Student: What is the target, and where does the binder sit on it?

Tutor: The target is a DUF2188 domain-containing protein from Streptomyces, possibly just one domain of it. The binder, a nanobody, is modelled against a site made of an exposed strand, the loop after it and a neighbouring helix.

Student: Here is the target sequence: MFGKKKRAVDAYDLEVTLRGKDGKTFTERASALDVDGCGQDGVAGAVAKEALERNPGAKHVRTVSKRTGNRGDR

And here is the starting nanobody: QVQLQESGGGLVQAGGSLRLSCKASGILLKDYRTTWYRQAPGKERELVALIVGNIAIITVDSVKGRFTISRDNVQNTVYLEMNNLKPEDTAVYYCNAKRQGGDDNYWGQGTQVTVSS

Predicted structure:
Amino acid sequence: MFGKKKRAVDAYDLEVTLRGKDGKTFTERASALDVDGCGQDGVAGAVAKEALERNPGAKHVRTVSKRTGNRGDR
Amino acid sequence: QVQLQESGGGLVQAGGSLRLSCKASGILLKDYRTTWYRQAPGKERELVALIVGNIAIITVDSVKGRFTISRDNVQNTVYLEMNNLKPEDTAVYYCNAKRQGGDDNYWGQGTQVTVSS
């Protein structure tokens, strides 16, 4: 029987700024847990991709991310 | 065939907790973007949380810090843990699984969550 290993995972707050079809910029906020440890850039990329999926025709302007701590794996 | 079955809904007092489950058969959820949506009466369906690969994402500010999404690959189940529930969380919650880069798109039947004041 193997012992269980519980790893803390990094948490992030993110703001994704997009430009819509109408030329106007807007910001979507998200929070994320990096369960697999892909790093801050990996998390930012994934969150931006999902924001673009929700906003067809929008273009990416920027993503700002900030590590806010860590949590146990859920 | 492919089936997503939600469970864990019910009636709960404000401040209470529920854990919703989305159990899949016919697909492996680890290969899918799995999303919880909710729809209150008279409102449009709202994306609440999703898990893709091993990144869990919450997109609704009002549930940040209260809701958690996770996946158990052994049970082939995605969970939505909801804490400190509020009456405005009252809705039917739907599980959706969509294959990245493909056309596969599956929905569960939904589970009702009712939060009384």
């Amino acid at each position: 029987m193997f012992g269980k290993k519980k790893r803390a995972v990094d948490a992030y707050d993110l703001e994704v700024t997009l430009r819509g079809k109408d030329g106007k910029t807007f910001t979507e906020r998200a929070s994320a847990l990096d369960v697999d440890g892909c790093g801050q850039d990996g998390v930012a990329g994934a969150v931006a991709k999902e924001a673009l999926e929700r906003n067809p025709g929008a273009k990416h302007v920027r993503t700002v991310s900030k590590r806010t701590g860590n949590r146990g794996d859920r | 065939q492919v089936q997503l079955q939600e469970s864990g809904g019910g009636l709960v007092q404000a401040g209470g907790s529920l854990r919703l489950s989305c159990k899949a058969s016919g697909i492996l959820l680890k290969d899918y973007r799995t999303t919880w949506y909710r729809q209150a009466p008279g409102k449009e369906r709202e994306l609440v949380a999703l898990i893709v690969g091993n990144i869990a994402i919450i997109t609704v500010d009002s549930v940040k810090g209260r809701f958690t999404i996770s996946r158990d690959n052994v049970q082939n189940t995605v969970y939505l843990e909801m804490n400190n529930l509020k009456p405005e969380d009252t809705a039917v919650y739907y599980c959706n699984a969509k294959r990245q880069g493909g056309d596969d798109n599956y929905w569960g039947q939904g589970t009702q969550v009712t939060v009384s004041s």

How do they meet?

Tutor: All structures and binding changes here come from computation, not laboratory measurement. Numbering runs sequentially along each chain, without an antibody scheme.

In the binder's CDR2, Asn54, Ala56 and Ile58 form backbone hydrogen bonds with target Val35, Leu33 and Ser31, respectively. Between them, Ile55 rests against target Cys38 and Val43, and Ile57 against target Val47. Binder Arg33 and Leu50 meet target Glu50. In the framework, Leu47 touches target Arg54, while Asp61 and Lys64 form salt bridges with target Arg29 and Asp13.

Each round mutates the best binder so far, called the reference, and is compared with it.

Student: What does I55P do in CDR2?

Tutor: It is predicted to be severely damaging. Ile55 nestles against target Cys38 and Val43, whereas the proline variant has no reliable placement. Proline restricts the backbone and lacks an amide hydrogen, so it may distort the segment that pairs with the target strand.

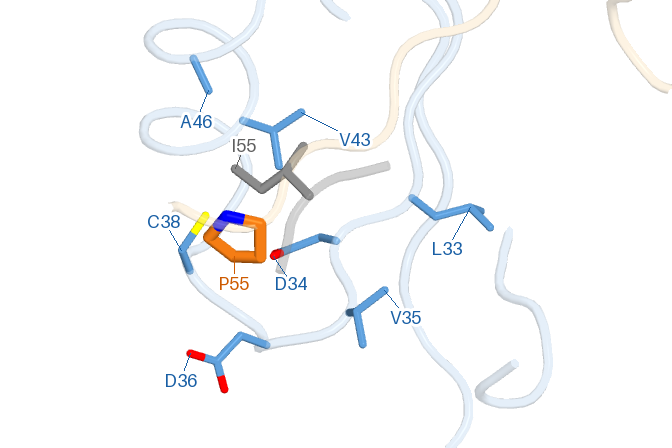
I55P is laid onto the earlier design's pose, with the old side chain gray, the new one orange and target residues, including Cys38 and Val43, blue. Throughout, dashed lines are the polar contacts of just the one model drawn; the text goes by what most predictions agree on, which may be fewer bonds.

Student: How about R33Y, in CDR1?

Tutor: The calculation strongly disfavors it. Arg33 lies against target Glu50 and forms a salt bridge with it. With tyrosine, the binding arrangement becomes uncertain, plausibly because a neutral ring cannot supply the positive charge that suits this glutamate.

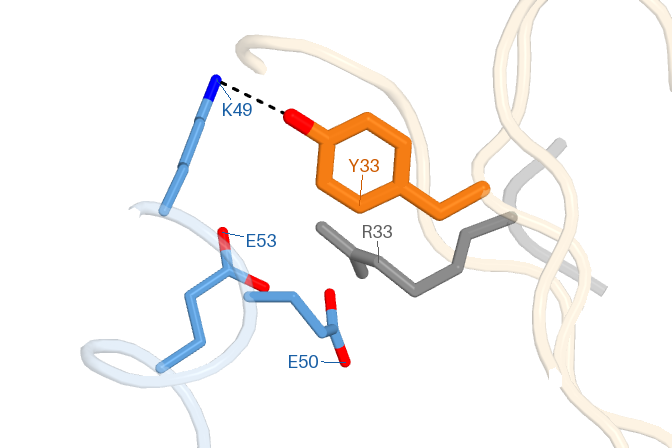
R33Y is shown with target Lys49, Glu50 and Glu53.

Student: And I57Y, back in CDR2?

Tutor: Predicted binding is weaker. Ile57 makes a hydrophobic contact with Val47 on the target helix. Tyrosine may be too bulky for that space, though the variant yields no dependable pose in which to check.

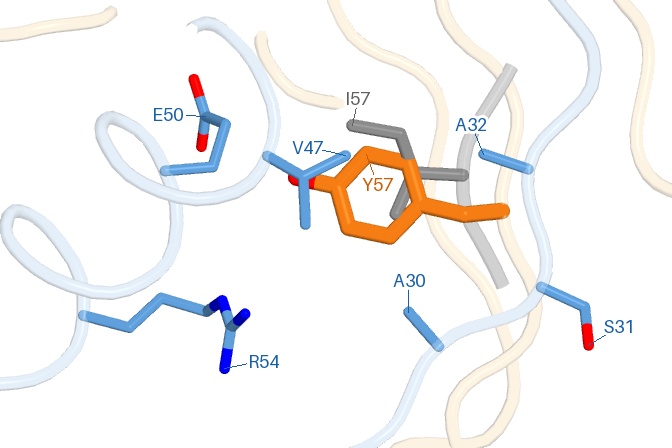
I57Y appears near target Ala32, Val47, Glu50 and Arg54.

Student: What happens next door with I58Y?

Tutor: This mutation is computed to be favorable, and it enters the reference. Tyr58 keeps the backbone hydrogen bond to target Ser31 and adds packing against target Leu33, although binder Lys64 stops touching Ser31. The ring probably helps by covering a hydrophobic side chain that isoleucine leaves uncontacted.

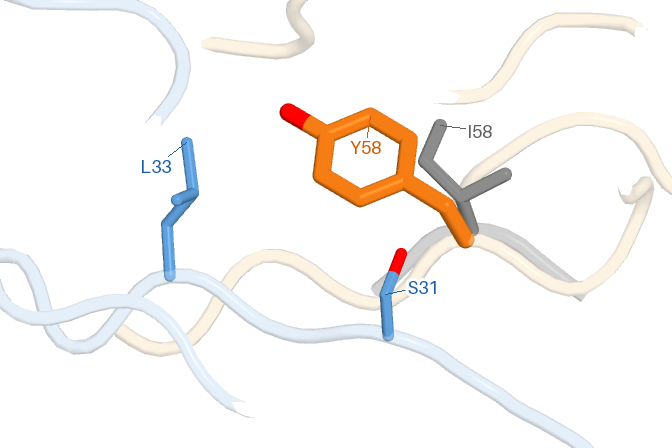
I58Y is shown beside target Ser31 and Leu33.

Student: How does N54G fare, also in CDR2?

Tutor: Predicted binding is stronger, so the reference now carries I58Y and N54G. Asn54 bonds to the backbone of target Val35, and both touches and hydrogen-bonds to target Asp36. Gly54 makes backbone-to-backbone bonds with both residues. Glycine's flexibility may let the pairing extend into the target loop.

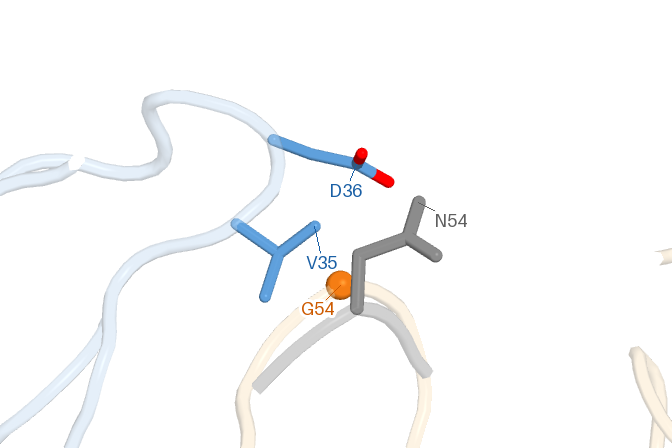
N54G is shown with target Val35 and Asp36.

Student: What about I57V?

Tutor: It is computed to be unfavorable. In the current reference, Ile57 reaches target Ala46 and Val47, but valine, one carbon smaller, reaches only Val47. Together with the tyrosine result, this suggests a space that fits isoleucine closely.

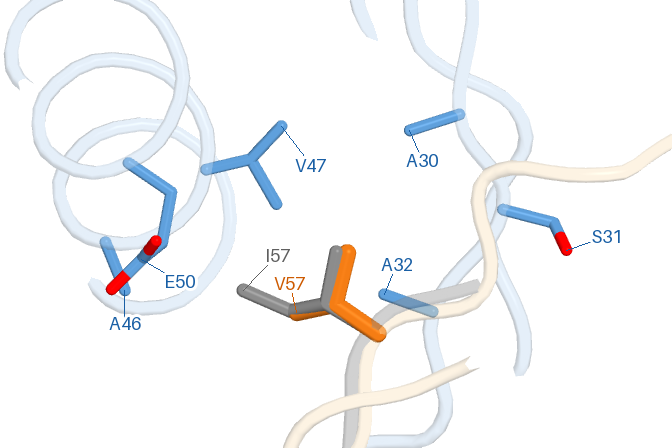
I57V appears with target residues including Ala46 and Val47.

Student: What comes of Y58R?

Tutor: Predicted binding is much weaker. Arg58 retains the backbone bond to target Ser31 and adds another hydrogen bond to it, but loses tyrosine's contact with target Leu33. The polar gain apparently cannot repay the lost hydrophobic packing.

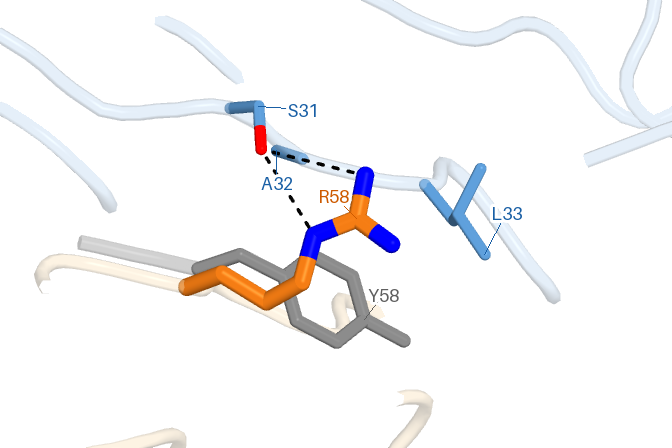
Y58R is shown along target Ser31, Ala32 and Leu33.

Student: And L50T, at the start of CDR2?

Tutor: It is predicted to be tolerated, with little change, and the reference keeps leucine. Leu50 leans on target Glu50, which threonine only grazes, while binder Arg33 gains contact with target Glu53. Either these changes offset each other or the leucine contact matters little.

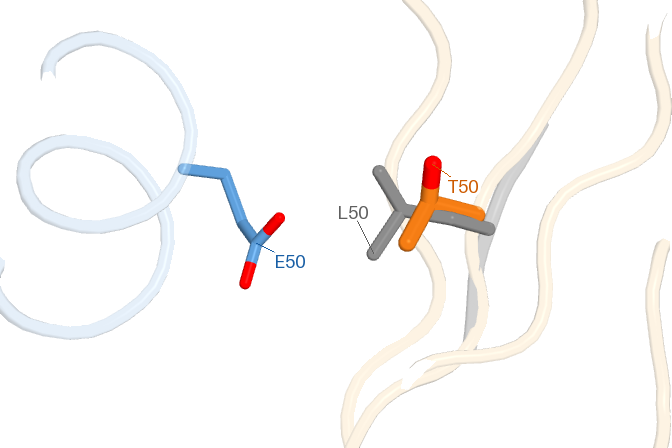
L50T is shown opposite target Glu50.

Student: What does R33K do?

Tutor: It is favored by the calculation and joins I58Y and N54G in the reference. Lys33 preserves arginine's packing and salt bridge with target Glu50 and adds a salt bridge to target Glu53. Its charged tip seems better placed to serve both glutamates, which lie about a helical turn apart.

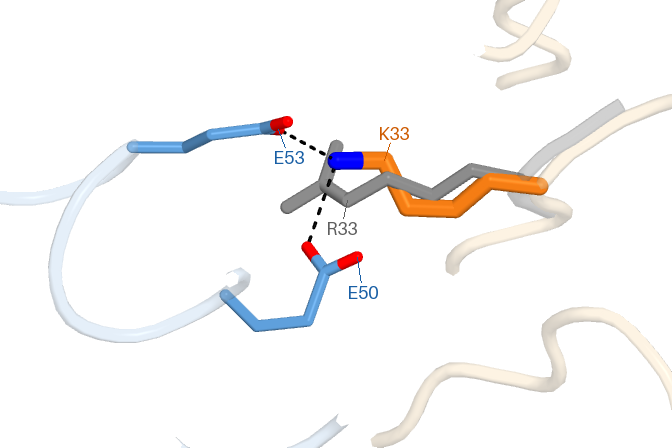
R33K appears with target Glu50 and Glu53.

Student: How about V52T in CDR2?

Tutor: Predicted binding is about the same, so valine stays. Both side chains only brush target Glu50. They are similar in size, and threonine's hydroxyl appears to find nothing useful to do.

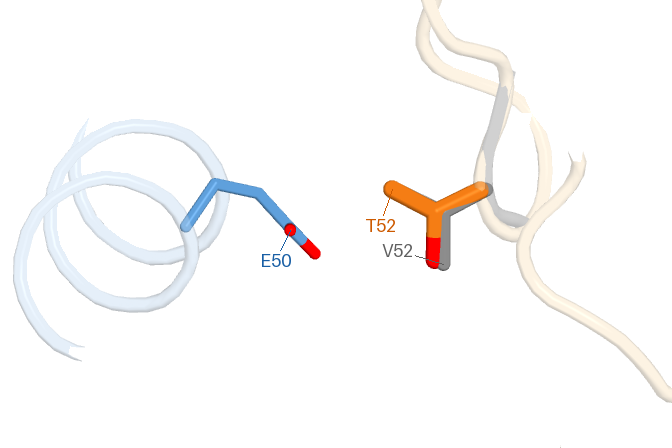
V52T is shown near target Glu50.

Student: What happens with G54N?

Tutor: This reversal is disfavored by the calculation. Asparagine recovers its packing and hydrogen bond with target Asp36 and keeps the bond to target Val35, but gives up the backbone-to-backbone bond with Asp36. That supports the idea that main-chain pairing matters more here.

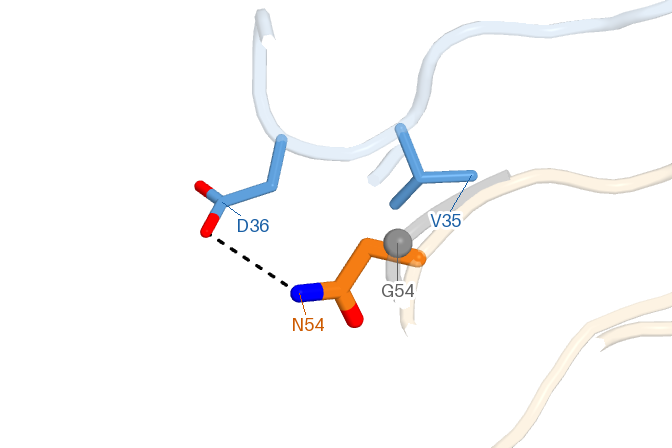
G54N is shown beside target Val35 and Asp36.

Student: And A56T, in the middle of CDR2?

Tutor: It is computed to be neutral and is not carried forward. Alanine and threonine make the same backbone hydrogen bond to target Leu33. There seems to be room for the larger side chain, but it adds no contact.

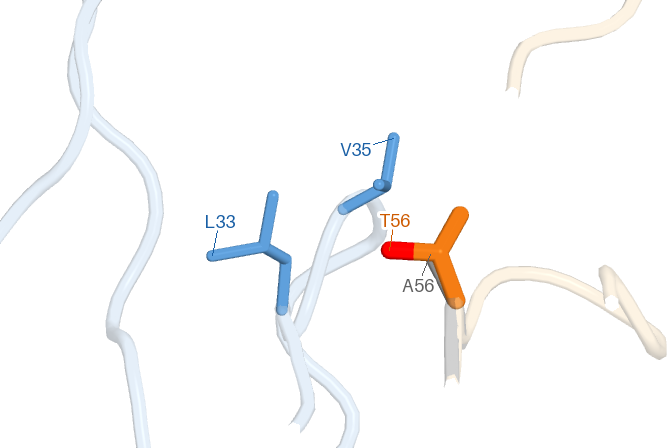
A56T appears with target Leu33 and Val35.

Student: How does Y58R fare now that the reference has Lys33?

Tutor: Again it is predicted to be highly damaging. Arginine once more trades packing on target Leu33 for a hydrogen bond to target Ser31. The same result in both backgrounds suggests a local cause.

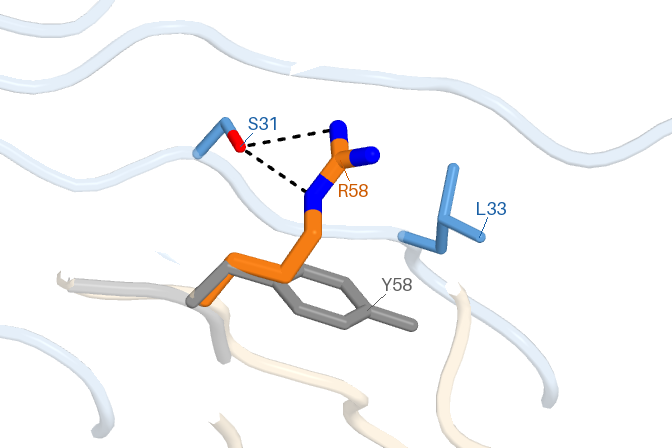
Y58R is shown with target Ser31 and Leu33.

Student: What about I55Y?

Tutor: The calculation disfavors it. Tyr55 keeps isoleucine's contacts with target Cys38 and Val43 and also reaches target Gly42 and Ala46, so the contacts alone do not explain the result. Crowding is possible, since touching more residues need not mean fitting better.

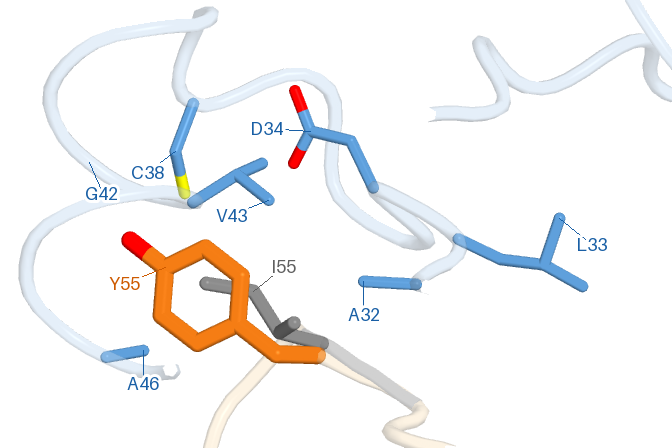
I55Y appears among target residues including Cys38, Gly42, Val43 and Ala46.

Student: What does A56G do?

Tutor: Predicted binding is weaker. The backbone bond to target Leu33 survives, so no lost contact accounts for it. Glycine may make the middle of the paired segment too flexible, whereas alanine and threonine both restrain it.

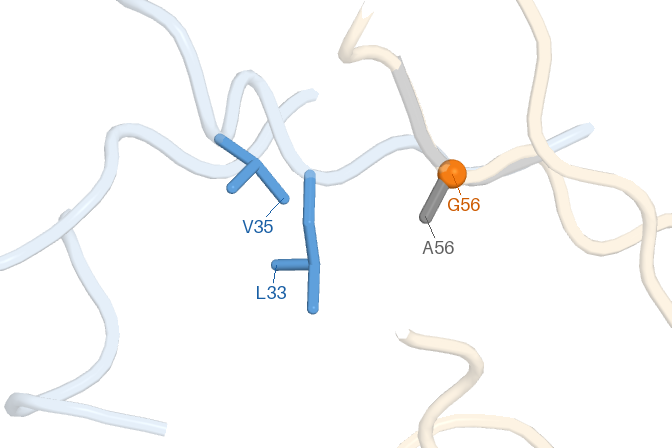
A56G is shown near target Leu33 and Val35.

Student: And L50I?

Tutor: It is predicted to be tolerated, without a clear gain, so the reference stands. Isoleucine rests against target Glu50 as leucine does. Since threonine also makes little difference, this binder position seems permissive.

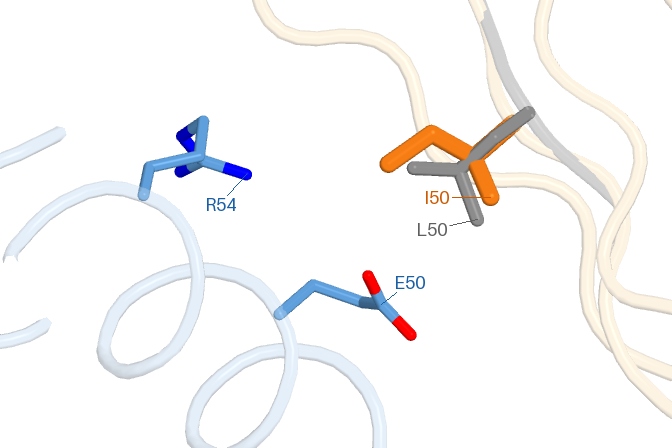
L50I is shown with target Glu50 and Arg54.

Student: Which design is best overall?

Tutor: The one carrying R33K, N54G and I58Y, which has much stronger predicted binding than the start and a confidently modelled interface. Its sequence is: QVQLQESGGGLVQAGGSLRLSCKASGILLKDYKTTWYRQAPGKERELVALIVGGIAIYTVDSVKGRFTISRDNVQNTVYLEMNNLKPEDTAVYYCNAKRQGGDDNYWGQGTQVTVSS

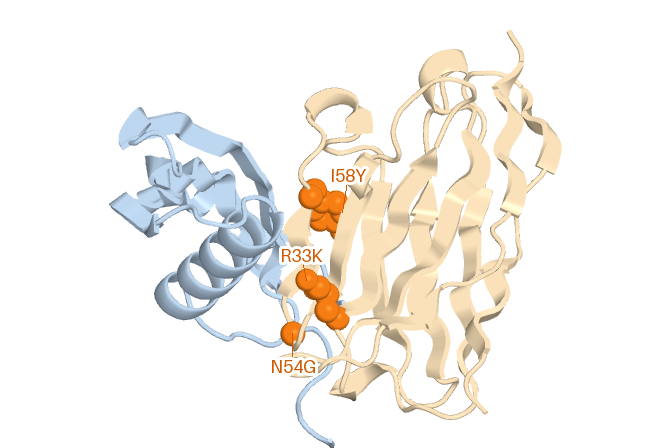
The final complex shows the target in pale blue and the binder in pale orange, with the R33K, N54G and I58Y side chains as orange spheres.

Student: So what does this target want from a binder?

Tutor: The predictions favor a CDR2 that pairs its backbone with the target's strand and loop, through binder Gly54, Ala56 and Tyr58. Glycine suits position 54, alanine or threonine suits 56, and tyrosine at 58 covers target Leu33. Between them, medium-sized hydrophobic side chains fit best, with Ile55 against target Cys38 and Val43, and Ile57 against target Val47.

They also favor a positive charge at binder position 33, especially lysine, facing target Glu50 and Glu53. Binder Lys64 retains its salt bridge to target Asp13, though no round tests its importance, and binder positions 50 and 52 accept the modest changes tried.

The binder changes they argue against are proline at 55, tyrosine at 33, 55 or 57, the shorter valine at 57, glycine at 56 and arginine at 58.